The target is adenylate kinase from Nostoc linckia, or possibly one domain of it: MRIILLSDSNSIKNVQGKKLAEFYTTSYYDWQFLDDPAVVEAAKDILLKPSWIIDSFPRNLSQCRMITEFDFAIYLKLNQESGKLKEVLQYFQQQNRLTTLNASIETETLFGEILDAILPF

The starting design is a 66-residue minibinder: SADEEIAERLLEELERLLEESEDITEAFRYFYRLAAANADKLSPASQRRVKKEWRRIVRRHKKRRQ

The site on the target combines a helical stretch around Phe23 and Tyr24, the C-terminal region from Glu108 to Phe121, and a neighbouring patch that includes Met1, Arg2, Pro50, Ser51 and Asp71. The binder meets it mainly through its second and third helices. Nothing here comes from an assay: all structures and effects on binding are predictions. Each mutant is compared with the parent sequence, meaning the best design up to that point.

## Mutant 1: Y32S

Once Y32S is in the sequence, predicted affinity is lower. In helix 2, Tyr32 lies against the target's Met1, Ile118 and Leu119 and hydrogen-bonds to its Tyr24. The mutant cannot be placed reliably, but serine is presumably too small to cover this hydrophobic patch.

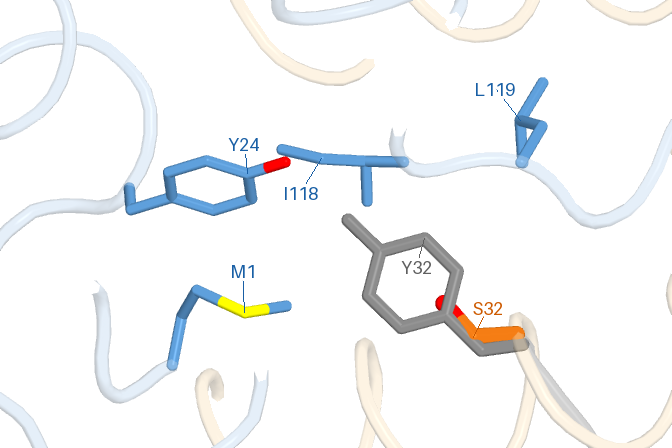
Y32S laid onto the parent pose near Met1, Tyr24, Ile118 and Leu119, with the old side chain gray, the new one orange and target residues blue. Throughout, dashed lines are the polar contacts of just the one model drawn; the text goes by what most predictions agree on, which may be fewer bonds.

## Mutant 2: Y32F

Y32F has essentially no effect on predicted binding. Phenylalanine keeps the ring but lacks the hydroxyl that bonds to the target's Tyr24. Although the pose is uncertain, the contrast with serine suggests that the ring matters more. The parent keeps tyrosine.

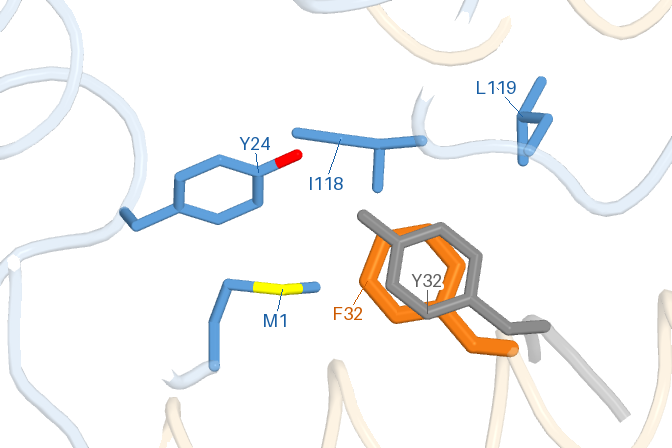
Y32F with the target's Met1, Tyr24, Ile118 and Leu119.

## Mutant 3: A35Q

Once A35Q is made, the modelled interaction with the target is undermined. Ala35, in helix 2, rests on the target's Pro120. No dependable pose emerges for glutamine, whose longer, polar side chain may not fit so close to the proline ring.

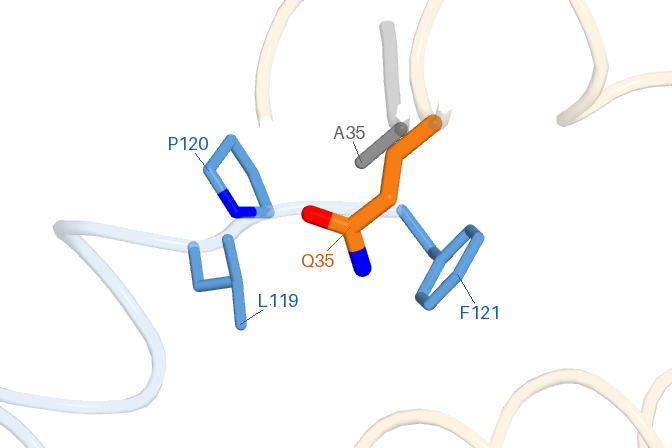
A35Q with the target's Leu119, Pro120 and Phe121.

## Mutant 4: K51Y

K51Y yields a binder expected to grip the target less firmly than the parent sequence. Lys51, in helix 3, runs along the target's Asp116, Leu119 and Phe121. The new contacts are unresolved, but a rigid ring may follow this surface less well than a flexible chain, and it gives up a positive charge near the aspartate.

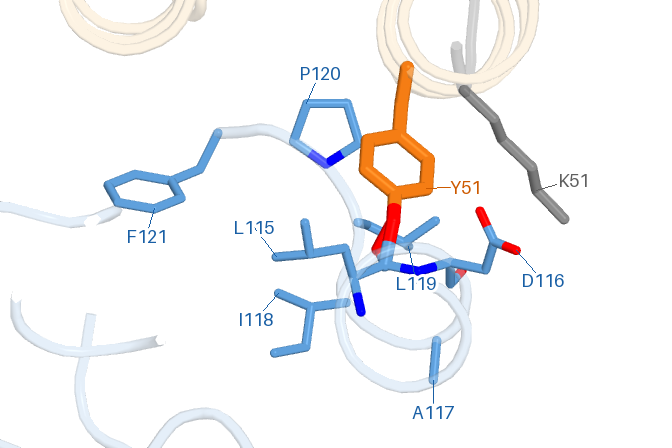
Close-up of K51Y and target residues Leu115 through Phe121.

## Mutant 5: R29K

The R29K mutant is predicted to show weaker binding than the parent sequence. Arg29, in helix 2, forms a salt bridge with the target's Asp71 and a hydrogen bond to its Pro50 backbone, despite the nearby positive charge of its Arg2. Lysine gives no trustworthy pose. Since charge is conserved, arginine's reach and branched hydrogen-bonding group probably matter.

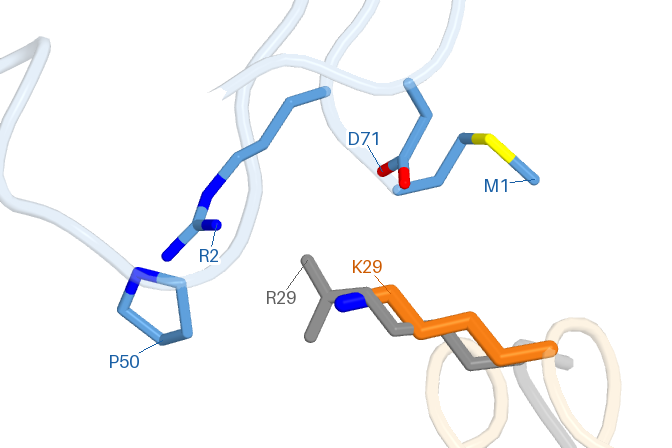
R29K with the target's Met1, Arg2, Pro50 and Asp71.

## Mutant 6: T25P

T25P is expected to leave complex formation unaffected. The binder's Thr25 touches the target's Ser51, and proline does the same. The position lies near the start of helix 2, where proline is often tolerated, and the threonine hydroxyl seems dispensable. With no clear gain, threonine stays.

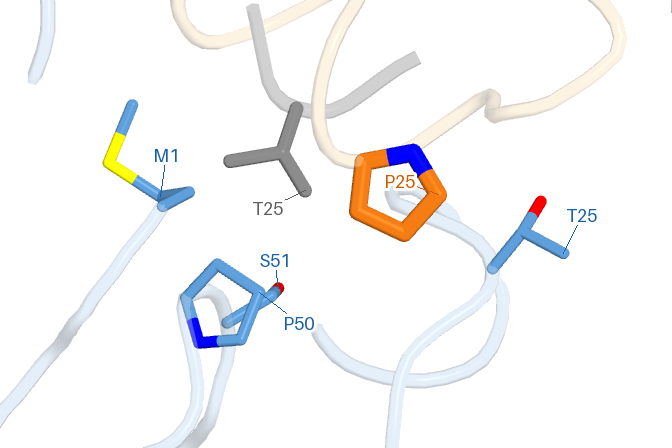
T25P with the target's Met1, Thr25, Pro50 and Ser51.

## Mutant 7: I24A+A35Y

With I24A+A35Y in the sequence, computed affinity falls. In helix 2, Ile24 only grazes the target's Tyr24 and Thr25, while Ala35 sits on its Pro120. The mutant's placement is uncertain. Crowding by tyrosine would agree with the A35Q result, but the edits cannot be judged separately.

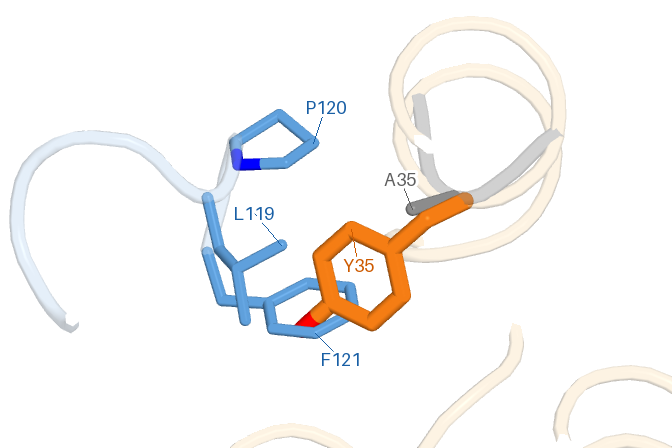
A35Y laid onto the parent pose beside the target's Leu119, Pro120 and Phe121.

## Mutant 8: K62N

K62N greatly improves predicted binding. Near the end of helix 3, Lys62 lies across the target's Glu22 and Phe23 and hydrogen-bonds to its Thr25 and to the Glu22 backbone. Asparagine instead bonds to the backbone of both Glu22 and Phe23, and the binder's Thr25 gains contact with the target's Pro50. The short amide plausibly caps the end of the target helix, at less cost in flexibility than lysine. K62N enters the parent sequence.

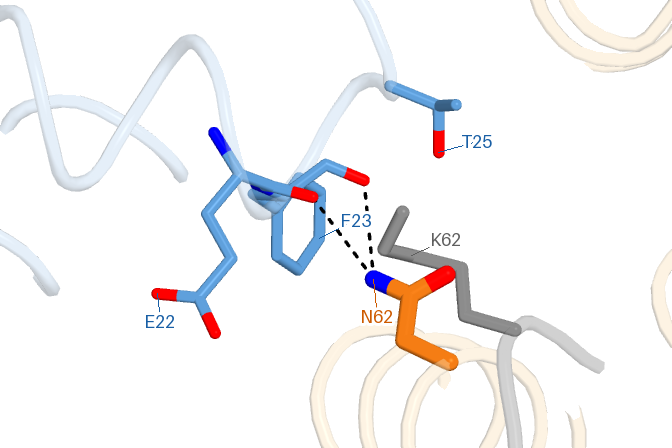
K62N with the target's Glu22, Phe23 and Thr25.

## Mutant 9: N62F

Once N62F is made, the modelled interaction is severely undermined. Phenylalanine cannot reproduce the hydrogen bonds from Asn62 to the backbone of the target's Glu22 and Phe23. No pose is secure, but a bulky ring probably suits these polar groups poorly. Asparagine stays.

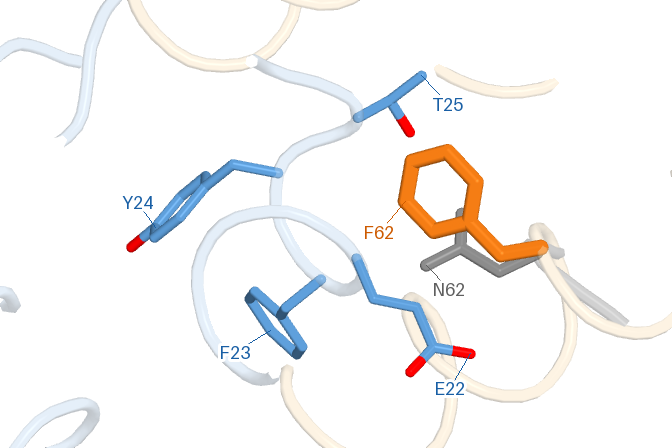
N62F laid onto the parent pose beside target residues Glu22 through Thr25.

## Mutant 10: K51N

K51N yields a binder predicted to hold the target less firmly. Like lysine, asparagine contacts the target's Leu119 and Phe121 and bonds to the Phe121 backbone, but it no longer reaches Asp116. The pose also shifts: the target's Pro120 leaves the binder's Ala35 and Ala36 for its Phe31 and Trp54. Together with K51Y, this suggests that lysine's length and charge help to seat the binder.

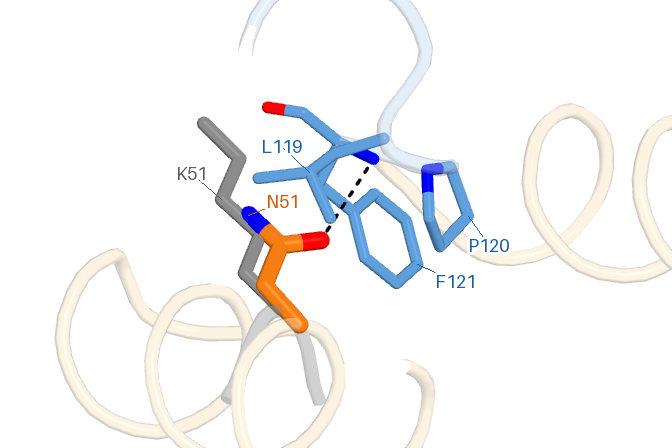
K51N with the target's Leu119, Pro120 and Phe121, the old binder laid onto the new pose.

## Mutant 11: Y32F

The Y32F mutant, now made alongside Asn62, is expected to bind on par with the parent sequence. In this parent, Tyr32 contacts the target's Phe72 and Pro120, whereas phenylalanine settles against Met1, Tyr24, Ile118 and Leu119. Either ring appears to find suitable hydrophobic partners, and tyrosine is again retained.

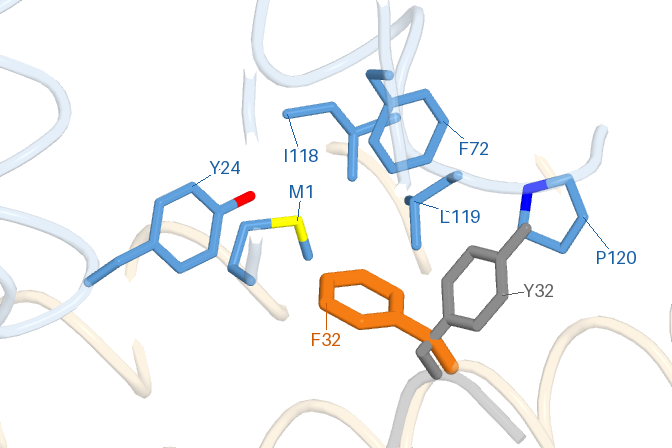
Y32F with the target's Met1, Tyr24, Phe72, Ile118, Leu119 and Pro120.

## Mutant 12: R29L

R29L is predicted to disfavor complex formation, and by a large margin. Here Arg29 bonds to the target's Pro50 backbone, without the earlier salt bridge. Leucine removes the like charge near the target's Arg2 but cannot supply that bond, and its pose is undetermined. As with lysine, the loss suggests a need for arginine's particular geometry.

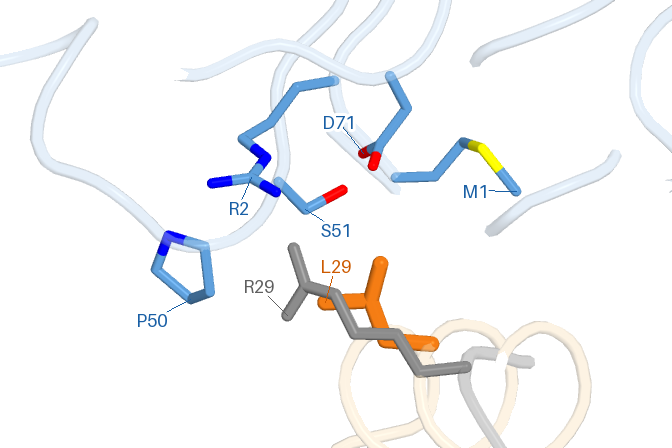
R29L with the target's Met1, Arg2, Pro50, Ser51 and Asp71.

## Mutant 13: F28I

Once F28I is in the sequence, expected affinity is much lower. Phe28, in helix 2, leans on the target's Tyr24. The mutant has no reliable placement. Isoleucine is also hydrophobic, so the flat face and reach of the ring are probably what is missed.

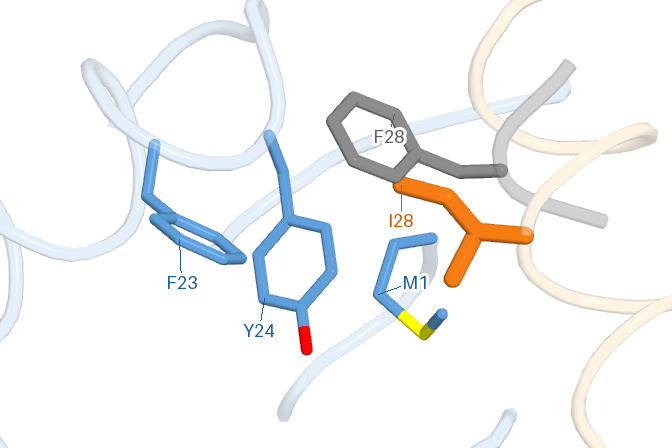
F28I with the target's Met1, Phe23 and Tyr24.

## Mutant 14: W54F

W54F greatly improves modelled binding. Trp54, in helix 3, contacts the target's Phe23, Tyr24, Leu115 and Leu119, while phenylalanine keeps only Phe23 and Leu119. The contacts alone do not explain the gain, though a smaller ring may let the helices settle more comfortably against the target. W54F joins K62N in the parent sequence.

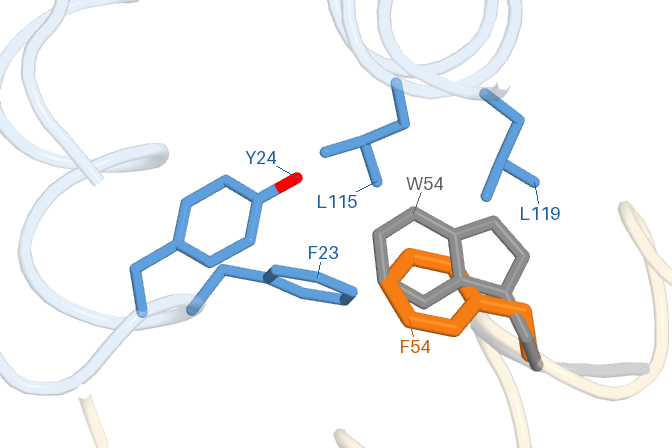
W54F with the target's Phe23, Tyr24, Leu115 and Leu119.

## Mutant 15: F28I+A35L

Once F28I+A35L is made, the predicted interaction is sharply weakened. The edits remove the ring facing the target's Tyr24 and add bulk where Ala35 meets its Pro120 and Phe121. No credible pose results. F28I alone was very costly in the previous parent, so leucine's own effect is unknown.

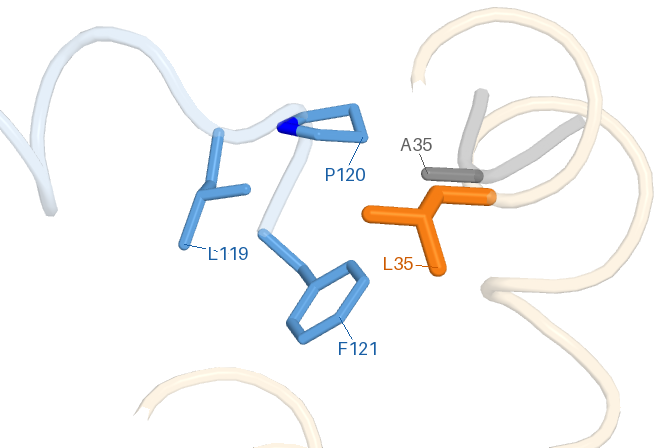
A35L with the target's Leu119, Pro120 and Phe121.

## Mutant 16: A36N+Q47N

A36N+Q47N yields a binder computed to grip far less firmly than the parent sequence. Position 36, in helix 2, still touches the target's Pro120, and position 47, in helix 3, still touches its Phe121. New contacts even appear, including one from the binder's Leu10 to the target's Phe121, so the contacts do not account for the loss. Asparagine's low helix propensity may contribute at either position.

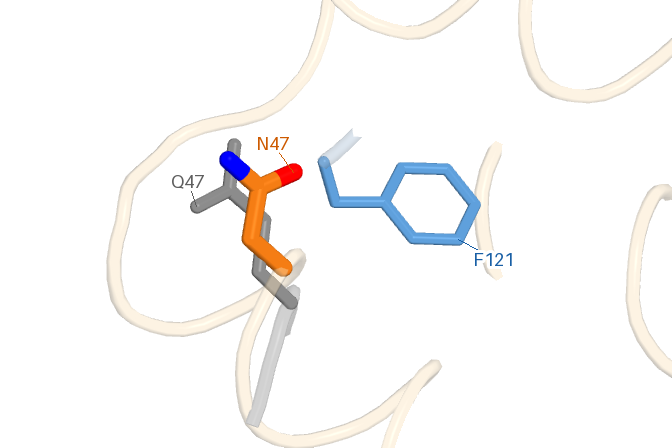
Q47N with the target's Phe121.

## Mutant 17: A39G+R59E

The A39G+R59E mutant is predicted to bind more strongly than the parent sequence. In helix 2, glycine gives up most of the contact that Ala39 makes with the target's Phe121. In helix 3, Arg59 touches the target's Phe23 and Phe111 and pairs with its Glu108, whereas glutamate keeps only Phe23. The binder's Arg55 now lies on Phe111 and forms a salt bridge with Glu108, perhaps helped by the removal of a competing arginine. Neither edit can be credited alone, and both are carried forward.

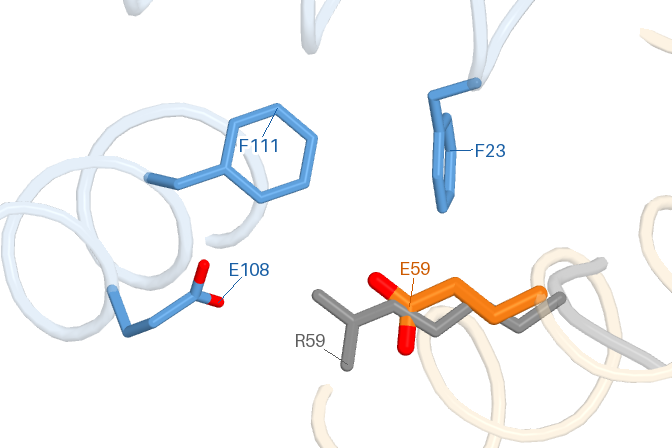
R59E with the target's Phe23, Glu108 and Phe111.

## Mutant 18: E59W

E59W is expected to disfavor complex formation strongly. Glu59 touches the target's Phe23, but tryptophan makes no lasting contact with the target. The binder's Arg55 also leaves the target's Glu108 and Phe111 for Gly112 and Asp116. Glutamate, one helical turn away, may help to orient that arginine, and it is retained.

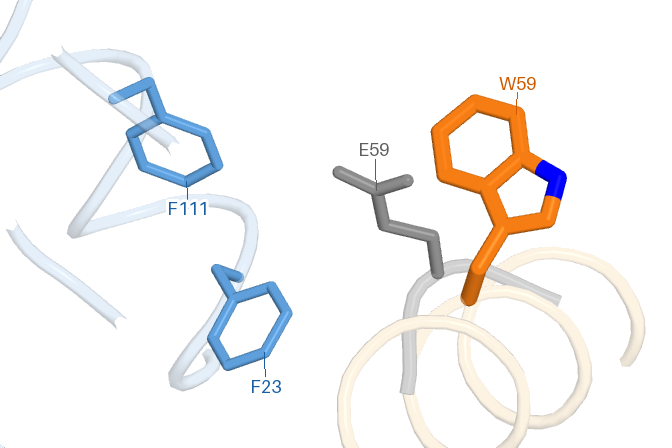
E59W with the target's Phe23 and Phe111.

## The final design and what the target favors

The best design is mutant 17, which carries A39G+W54F+R59E+K62N. It has a confidently modelled interface and is predicted to bind far better than the starting design: SADEEIAERLLEELERLLEESEDITEAFRYFYRLAAANGDKLSPASQRRVKKEFRRIVERHNKRRQ

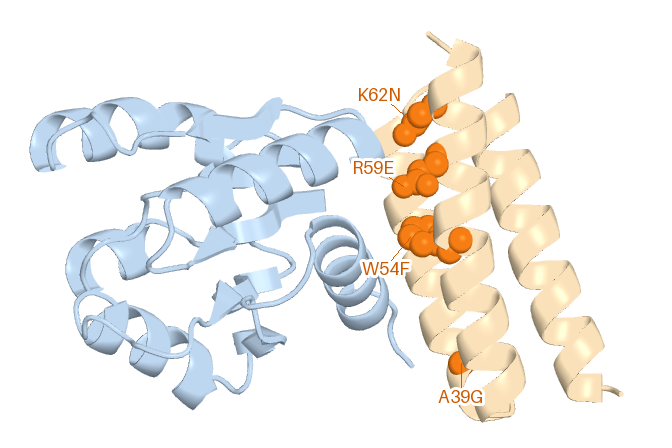
The final complex, with the target pale blue, the binder pale orange and side chains that differ from the start as orange spheres.

The predictions favor an aromatic core of well-matched size: phenylalanine at binder position 28 against the target's Tyr24, tyrosine or phenylalanine at 32 near its Met1, Ile118 and Leu119, and phenylalanine rather than tryptophan at 54 against its Phe23 and Leu119. Alanine at 35 suits the close approach to the target's Pro120, where glutamine is disfavored and bulkier residues appear only in unsuccessful pairs. The binder's Ala36 and Gln47 also flank the target's tail, and replacing both with asparagine is best avoided.

Around this core, the predictions favor specific polar side chains: arginine at 29 for the target's Pro50 backbone, lysine at 51 along its Asp116, Leu119 and Phe121, and asparagine at 62 for the backbone of its Glu22 and Phe23. Glutamate at 59, introduced together with Gly39, accompanies a salt bridge from the binder's Arg55 to the target's Glu108. Position 25 accepts threonine or proline. The predictions argue against losing the ring at 28 or 32, shortening the side chain at 29 or 51, and placing an aromatic residue at 51, 59 or 62.